Engineer: A glutamate on one loop of our target, a DUF5634 family protein from Bacillaceae, sits among a cluster of antibody side chains. How does the starting Fv meet it and the surrounding surface?

The target sequence is: MDKQVEINPYYQYKRSTIKENDMDYLSREAILNEMNESLRPIMEKYNVNDIGIFEEQGEGNHYYIGYTIRKDDEVFMTHTPYVINDEGLLRPEKQEWVIETAEGDLRGFSSLEEVFEEMDKGLEH

The starting Fv is: VH: QVQLQQPGAELVKPGASVKLSCKASGYDFTRYQIHWVKQRPGRGLEWIGRIAVRSDYIAYNEKFKSKATLQVDKPSSTAYMQLSSLTSEDSAVYYCARTPLSFSSGDLYWGQGTTLTVSS VL: QAVVTQESALTTSPGETVTLTCRSSTGASLRFYSVNWVQEKPDHLFTGLIGGTSKRVPGVPARFSGSLIGDKAALTITGGQTEDEAIYFCALWNVRGQVFGGGTKLTVL

Predicted starting complex, target first:
Amino acid sequence: MDKQVEINPYYQYKRSTIKENDMDYLSREAILNEMNESLRPIMEKYNVNDIGIFEEQGEGNHYYIGYTIRKDDEVFMTHTPYVINDEGLLRPEKQEWVIETAEGDLRGFSSLEEVFEEMDKGLEH
Amino acid sequence: QVQLQQPGAELVKPGASVKLSCKASGYDFTRYQIHWVKQRPGRGLEWIGRIAVRSDYIAYNEKFKSKATLQVDKPSSTAYMQLSSLTSEDSAVYYCARTPLSFSSGDLYWGQGTTLTVSS
Amino acid sequence: QAVVTQESALTTSPGETVTLTCRSSTGASLRFYSVNWVQEKPDHLFTGLIGGTSKRVPGVPARFSGSLIGDKAALTITGGQTEDEAIYFCALWNVRGQVFGGGTKLTVL
């Protein structure tokens, strides 16, 4: 039920507006502020030891924003892929969370709840 | 007892390629990953990349992405690193090292290294 | 590029406690890395000491311990021995890769 703990900032914003183009571009600051506000709720809901936000400029106009999470002595990275324009504004390239693992990226998670469900499977073995 | 066996030395000409080997024994090769590390005198240690043996998934240090190619041969429990277009800057000692897939654990076992000399 | 900084050299005496440090110049917190400590002795002999920031590798003497102190990782040698004279590297490791420090030469006099 707690949608704000699991939200992608762009997903929340998009529900309040309708535009002609595929998706609106958002400022980097707006995305990071929303993600910062979610840190404590995520820690509490999923019993996380540490959580931080990371950013990475990819090749071309690809940009990645996500969380680095420490839970039960494991550290996980999960991100949403963005595209960045010449003004430094961002839109999601895909509405997903991607889990970065030692054996490759797992894609297509629609919420942090799905991410944590997947991570919990690995922790039991 | 876990062992990673590497040849002691390789001598190659500039412009050539070389394939360095790392033979694992004493454990289930497929449950771990193999890292490759470069050491030059006065330059410290540089991480080249790693390969998760079961999945063949590879992560490279961007600096080495066009220089190094990692692979494994599961039946022989051997990891390989090919270095291409060799120059004198590639002369170094190259180590393989094994870690678990969990990155909250450290490097536990190192090979003894292969000294590569690129000489014209 | 990320830079991992270590003291270039430290000197201690047998029986003394010495602490080696490791710091990242990136914006990333060390809480989000596994910090590894490895010892190099002559003829390129590398031995893992600490993994997972604080977990002693089996067989490593109890005088070696690892910790986080603020924005630094620390390797503490409690009651150093003459055989502890070596070069010590830290490495920051996560799913994306690994970055080594420049190494600390420890001299035991």
């Amino acid at each position: 039920m707690d949608k704000q703990v699991e939200i992608n900032p762009y997903y929340q914003y998009k529900r309040s507006t309708i535009k002609e183009n595929d998706m609106d571009y958002l400022s980097r600051e707006a995305i990071l502020n929303e993600m910062n506000e979610s840190l404590r709720p995520i820690m509490e809901k999923y019993n996380v030891n540490d959580i931080g936000i990371f950013e990475e400029q990819g090749e071309g106009n690809h940009y990645y924003i996500g969380y680095t999470i420490r839970k039960d002595d494991e550290v996980f990275m999960t991100h949403t892929p963005y595209v960045i324009n010449d003004e430094g504004l961002l839109r999601p390239e895909k509405q997903e969370w991607v889990i970065e693992t030692a054996e490759g990226d797992l894609r297509g998670f629609s919420s942090l709840e799905e991410v944590f469900e997947e991570m919990d499977k690995g922790l039991e073995h | 007892q876990v062992q990673l066996q590497q040849p002691g030395a390789e001598l190659v000409k500039p412009g050539a390629s070389v394939k360095l080997s790392c033979k694992a024994s004493g454990y289930d090769f497929t449950r771990y990953q193999i890292h490759w590390v470069k050491q030059r005198p006065g330059r410290g240690l540089e991480w080249i990349g790693r390969i998760a043996v079961r999945s063949d998934y590879i992560a490279y240090n961007e600096k080495f992405k066009s220089k190094a190619t990692l692979q494994v041969d599961k039946p022989s429990s051997t990891a390989y690193m090919q270095l291409s277009s060799l120059t004198s800057e590639d002369s170094a000692v190259y180590y393989c090292a094994r870690t678990p897939l969990s990155f909250s654990s450290g490097d536990l076992y190192w090979g003894q290294g292969t000294t590569l000399t690129v000489s014209s | 590029q990320a830079v991992v900084t270590q003291e270039s050299a430290l000197t201690t005496s047998p029986g003394e406690t010495v602490t080696l440090t490791c710091r990242s110049s990136t914006g990333a917190s060390l809480r989000f890395y596994s910090v590894n400590w490895v010892q190099e002795k002559p003829d390129h002999l590398f031995t893992g000491l600490i993994g997972g920031t604080s977990k002693r590798v089996p067989g490593v003497p109890a005088r070696f311990s690892g910790s986080l102190i603020g924005d630094k990782a620390a390797l503490t040698i409690t009651g150093g021995q003459t055989e502890d004279e070596a070069i010590y590297f830290c490495a920051l490791w996560n799913v994306r890769g690994q970055v080594f420090g420049g190494g600390t030469k420890l001299t035991v006099l």

Analyst: That is target E103. It forms a salt bridge with heavy R54 and lies against heavy A52, S55, Y57 and L101. CDR-H3 also reaches target D73 to V75, while the light chain covers the strands bearing target D50, E56, T68, M77 and E100. Numbering runs sequentially along each chain, with no antibody scheme. All structures and binding effects here are computed estimates, untested by experiment. Each round is compared with the template, the best design so far.

Engineer: If light F32->L were adopted, would it be worth keeping?

Analyst: Yes, predicted binding improves, and it enters the template. In CDR-L1, leucine keeps phenylalanine's contacts with target D50, I51 and T68 but leaves G52. Light R96 gains contact with target F54, while heavy F103 loses target V75. A smaller hydrophobic side chain may settle better against these strands.

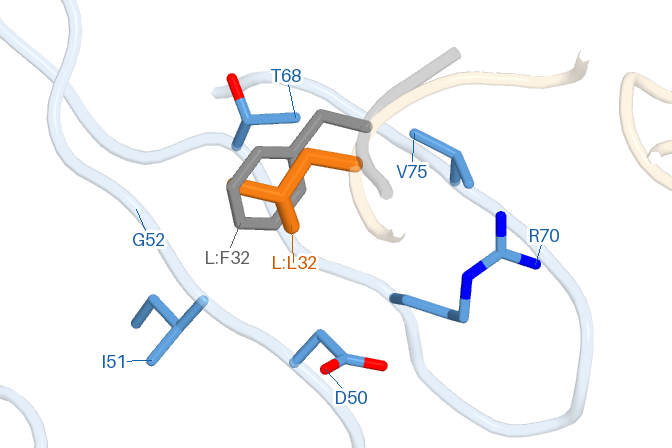
Light F32->L, with the old side chain gray, the new one orange, and target residues including D50, I51, G52 and T68 blue. Here and below, any dashes link polar atoms that lie close in one sampled model; the discussion ignores those that don't recur across predictions.

Engineer: Is heavy R50->K expected to enhance or reduce affinity?

Analyst: It is expected to do neither, so the template stands. In CDR-H2, lysine preserves arginine's hydrogen bond to the backbone of target A102, though not its packing there, and heavy F103 regains target V75. Either side chain can apparently serve as the donor.

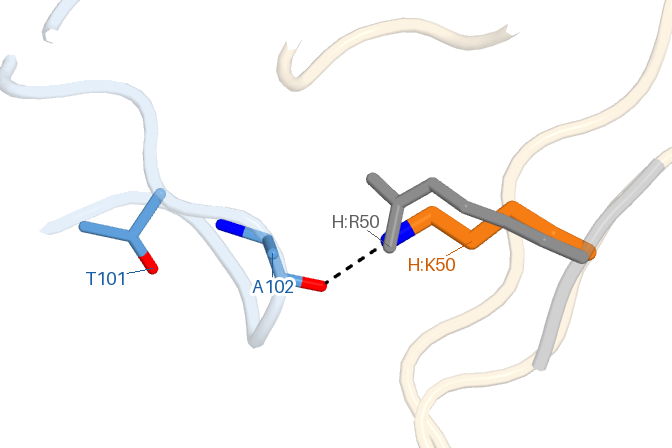
Heavy R50->K beside target T101 and A102.

Engineer: Does heavy Y57->S push affinity up or down?

Analyst: Neither direction, by the prediction, and tyrosine stays. Its ring in CDR-H2 covers target A102, E103 and G104, whereas serine reaches only E103. Heavy R50 also loses target A102, but heavy Q33 picks up a hydrogen bond to that backbone, which may compensate.

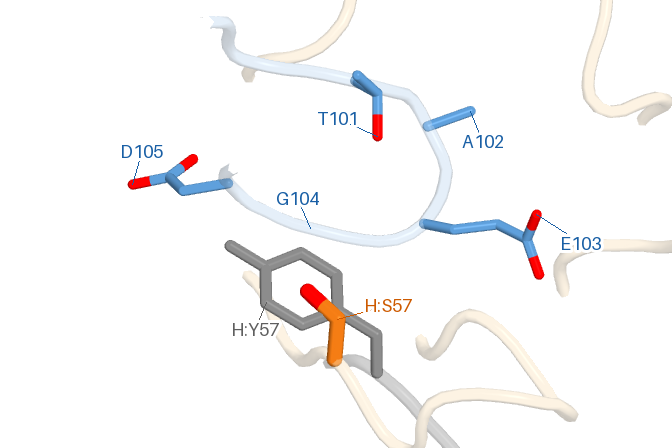
Heavy Y57->S with the target loop from T101 to D105.

Engineer: What would you expect heavy R50->K and heavy F103->K together to do to binding strength?

Analyst: The prediction is a large weakening, so neither is kept. Heavy K50 again bonds to the backbone of target A102 without packing on it. In CDR-H3, heavy K103 rests against target V75, and the backbone hydrogen bond that phenylalanine makes to target E74 is gone. Since heavy R50->K alone is neutral, suspicion falls on heavy K103 or the combination.

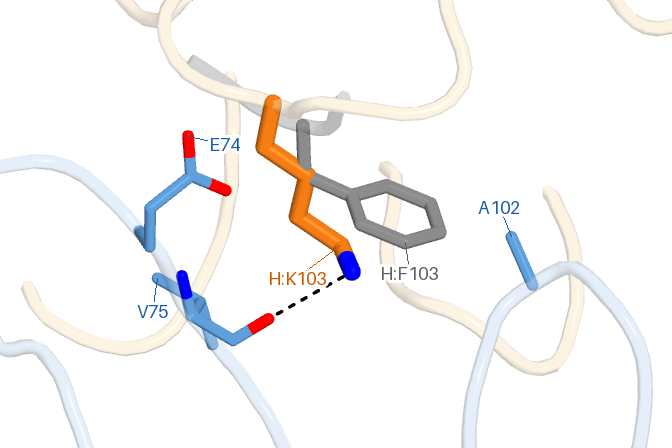
Heavy F103->K with target E74, V75 and A102.

Engineer: Would heavy R54->L with heavy S55->P likely compromise the hold on the target?

Analyst: Yes, severely in the prediction, and the template is unchanged. Both original CDR-H2 residues engage target E103, but the variant cannot be placed reliably, so its contacts are unknown. Leucine cannot form arginine's salt bridge, and proline may distort the loop; this round cannot separate those effects.

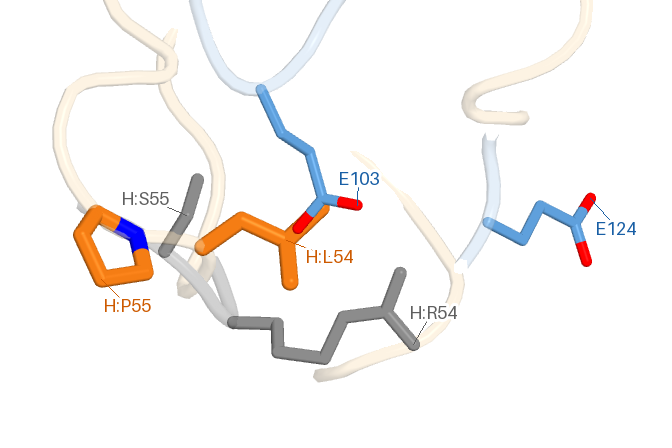
Heavy R54->L and S55->P, laid onto the earlier design's pose, with target E103 and E124.

Engineer: Does heavy R50->M disrupt association with the target?

Analyst: No, modeled association is essentially unaffected, and arginine remains. Methionine only grazes target A102 and loses the backbone hydrogen bond. Heavy Q33 supplies one instead, suggesting that this target backbone can take a donor from either position.

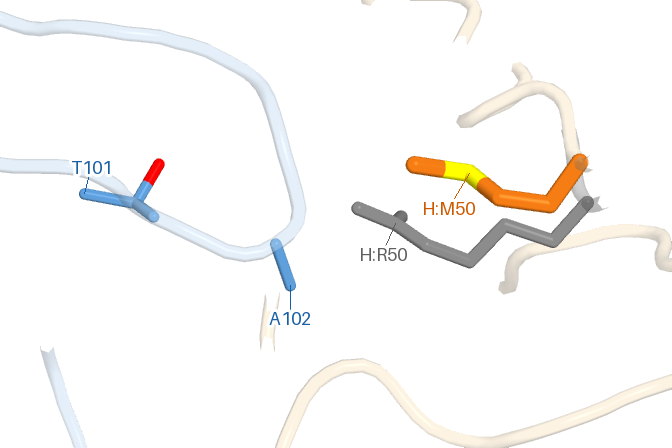
Heavy R50->M beside target T101 and A102.

Engineer: Would light L32->Y be worth keeping for binding?

Analyst: No, predicted binding declines sharply, so leucine stays. Tyrosine retains target D50, I51 and T68, adds G52 and hydrogen bonds to the I51 backbone, while light R96 loses target F54. That contact is also absent with phenylalanine, so an aromatic ring may shift how the light chain sits. An added hydrogen bond need not pay for a poorer fit.

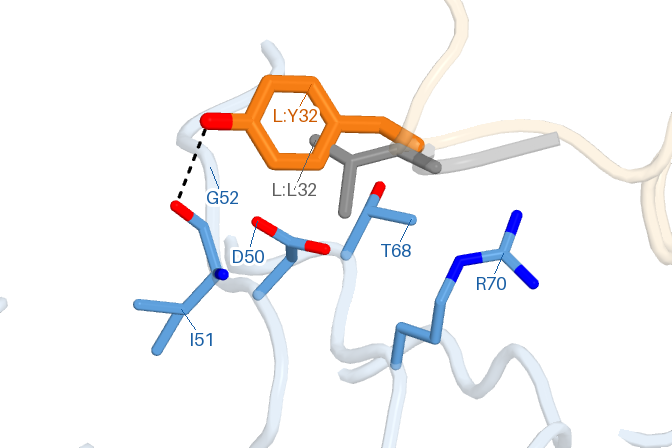
Light L32->Y with target D50, I51, G52 and T68.

Engineer: Is heavy F103->S expected to be affinity-enhancing or affinity-reducing?

Analyst: Expected to be enhancing, and it joins the template. This position trades its backbone hydrogen bond to target E74 for a bond to the backbone of target V75, while the backbone of heavy S104 now bonds to E74. A small polar residue may let CDR-H3 pair with this strand more comfortably than phenylalanine or lysine does.

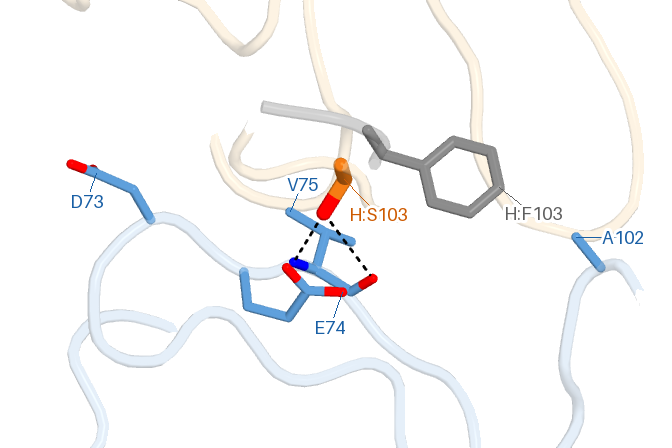
Heavy F103->S with target D73, E74 and V75.

Engineer: In your opinion, does heavy S102->D move affinity up or down?

Analyst: Neither way, it seems from the modeling, so serine is retained. Its hydrogen bond from CDR-H3 to target E74 gives way to aspartate's contact with target H125, and heavy S104 also loses a bond to E74. Like charges may steer aspartate away from the glutamate, but the contacts don't explain why this costs so little.

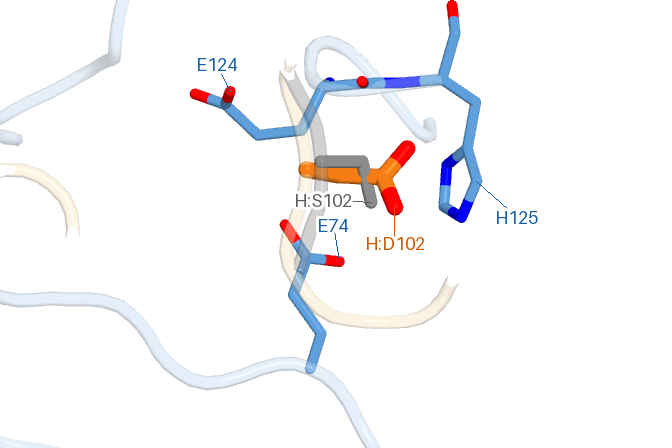
Heavy S102->D with target E74, E124 and H125.

Engineer: What, if anything, would light L32->N do to the strength of binding?

Analyst: It is predicted to weaken it greatly, and the template keeps leucine. Asparagine touches target T68 but loses D50 and I51. It is close to leucine in size, so the likely problem is polarity: an amide is costly to remove from water without a bonding partner.

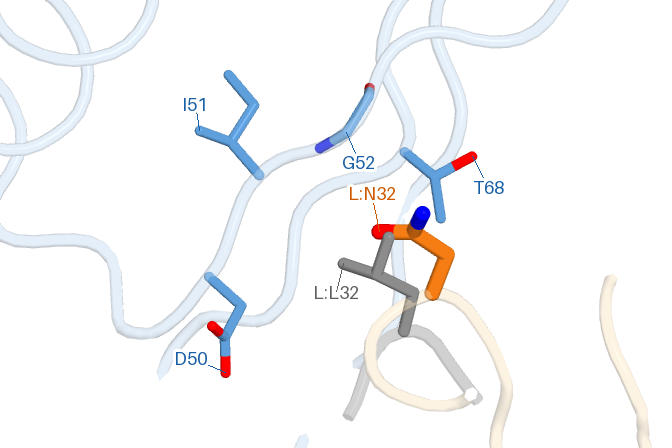
Light L32->N with target D50, I51, G52 and T68.

Engineer: Would heavy S55->T together with light G97->I loosen the binder's hold?

Analyst: Unlikely; the predicted hold tightens, and both mutations carry forward. Threonine packs against target E103 as serine does and adds a hydrogen bond to its backbone. Light position 97, in CDR-L3, has no lasting target contact before or after. Elsewhere, light S54 gains a hydrogen bond to target D73, and light L68, in the framework, meets target R70. These branched side chains may steady their loops, but neither mutation can be credited alone.

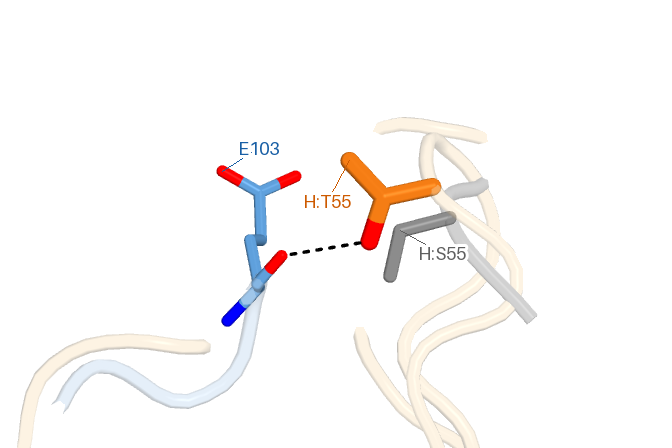
Heavy S55->T beside target E103.

Engineer: Does heavy L108->H disrupt the association?

Analyst: Yes, computed association weakens, so it is dropped. Neither residue at this CDR-H3 position holds a steady target contact, yet light S54 loses target D73 and light L68 loses target R70. The effect looks indirect, perhaps through the way the heavy and light domains sit together.

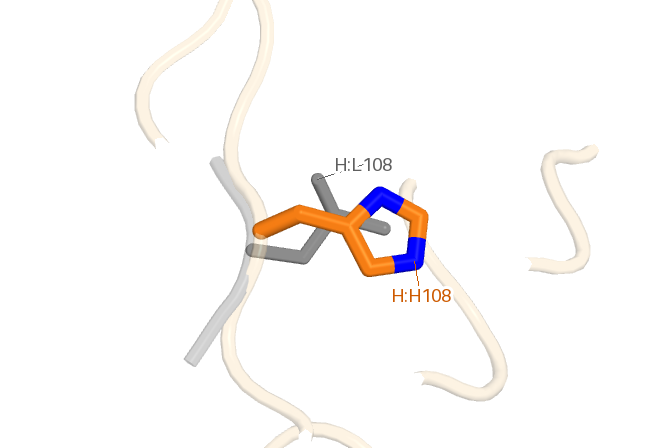
Heavy L108->H, with no target residue close enough to be drawn.

Engineer: If heavy Q33->L were adopted, would binding benefit?

Analyst: Not especially; predicted binding barely changes, and glutamine stays. In CDR-H1, leucine presses against target A102, which glutamine only brushes. Heavy R50 and L101 lose their contacts with that alanine, so the mutation appears to exchange one way of covering it for another.

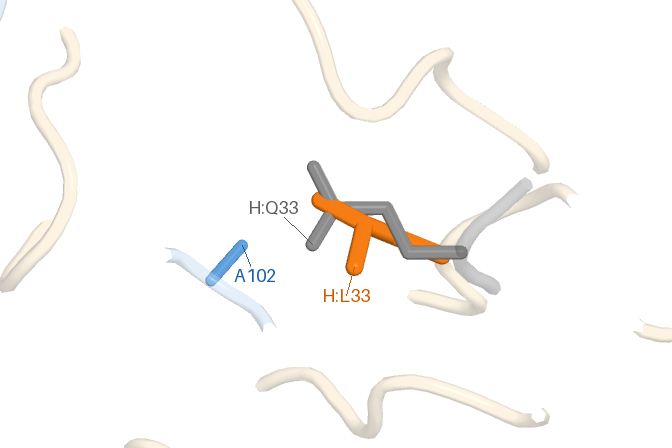
Heavy Q33->L beside target A102.

Engineer: Should light T53->S enhance affinity or reduce it?

Analyst: Neither is expected, and the template stands. Threonine in CDR-L2 hydrogen bonds to target R70, which serine scarcely reaches. Light S54 loses target D73, light L68 loses target R70, and heavy S104 stops packing against target E74. The contacts leave the unchanged outcome unexplained.

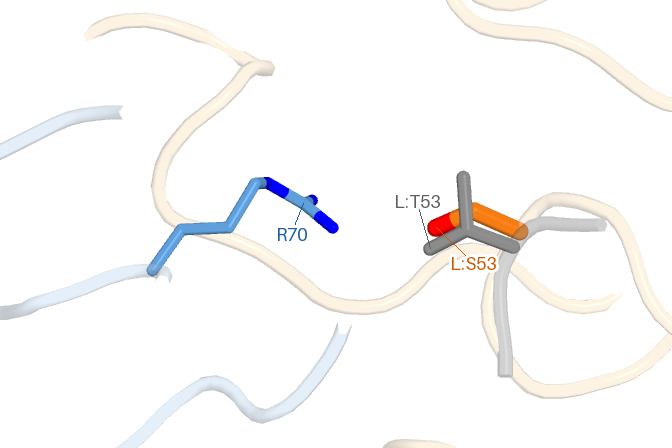
Light T53->S beside target R70.

Engineer: Which way does light K55->Y push affinity?

Analyst: Neither way in the prediction, so lysine remains. Its salt bridge from CDR-L2 to target D73 becomes a packing contact with tyrosine. Light S54 loses its bond to D73, and heavy S104 its packing against target E74. The ring may offset those losses, as salt bridges exposed to water often contribute little.

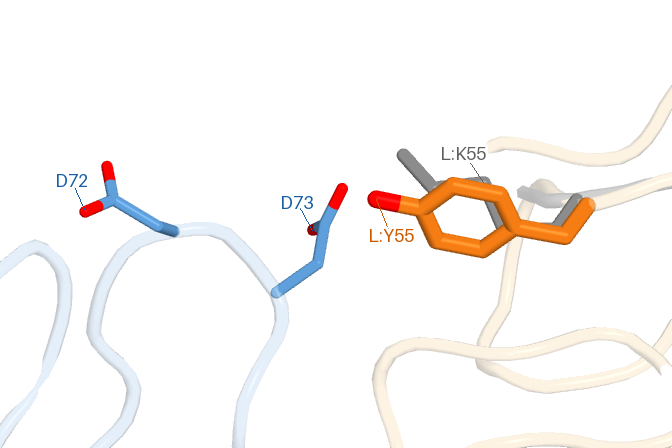
Light K55->Y with target D72 and D73.

Engineer: Which design comes out best overall?

Analyst: The one carrying light F32->L, heavy F103->S, heavy S55->T and light G97->I. Its predicted binding is far better than that of the starting Fv, and its interface is modeled with confidence.

Its sequence is: VH: QVQLQQPGAELVKPGASVKLSCKASGYDFTRYQIHWVKQRPGRGLEWIGRIAVRTDYIAYNEKFKSKATLQVDKPSSTAYMQLSSLTSEDSAVYYCARTPLSSSSGDLYWGQGTTLTVSS VL: QAVVTQESALTTSPGETVTLTCRSSTGASLRLYSVNWVQEKPDHLFTGLIGGTSKRVPGVPARFSGSLIGDKAALTITGGQTEDEAIYFCALWNVRIQVFGGGTKLTVL

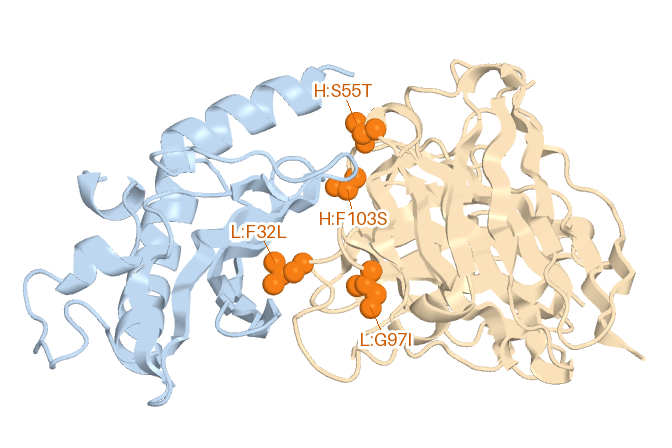
The whole final complex, with the target pale blue, the binder pale orange and side chains that differ from the start as orange spheres.

Engineer: So what does this target want from a binder?

Analyst: The predictions favor a medium-sized aliphatic residue, leucine, at light 32 against target D50, I51 and T68. They favor small, polar serine at heavy 103, helping CDR-H3 hydrogen bond along target E74 and V75. Around target E103, the favored design pairs positive heavy R54 with hydrogen-bonding heavy T55, whose gain is seen only alongside light I97. Light R31 and R96 form salt bridges with the acidic strands, and light V95 lies against target M77, though no round tests them.

The predictions tolerate the single mutations tried at heavy 33, 50, 57 and 102 and light 53 and 55, without rewarding them. They argue against aromatic rings or asparagine at light 32, histidine at heavy 108, lysines at heavy 50 and 103 together, and leucine with proline at heavy 54 and 55.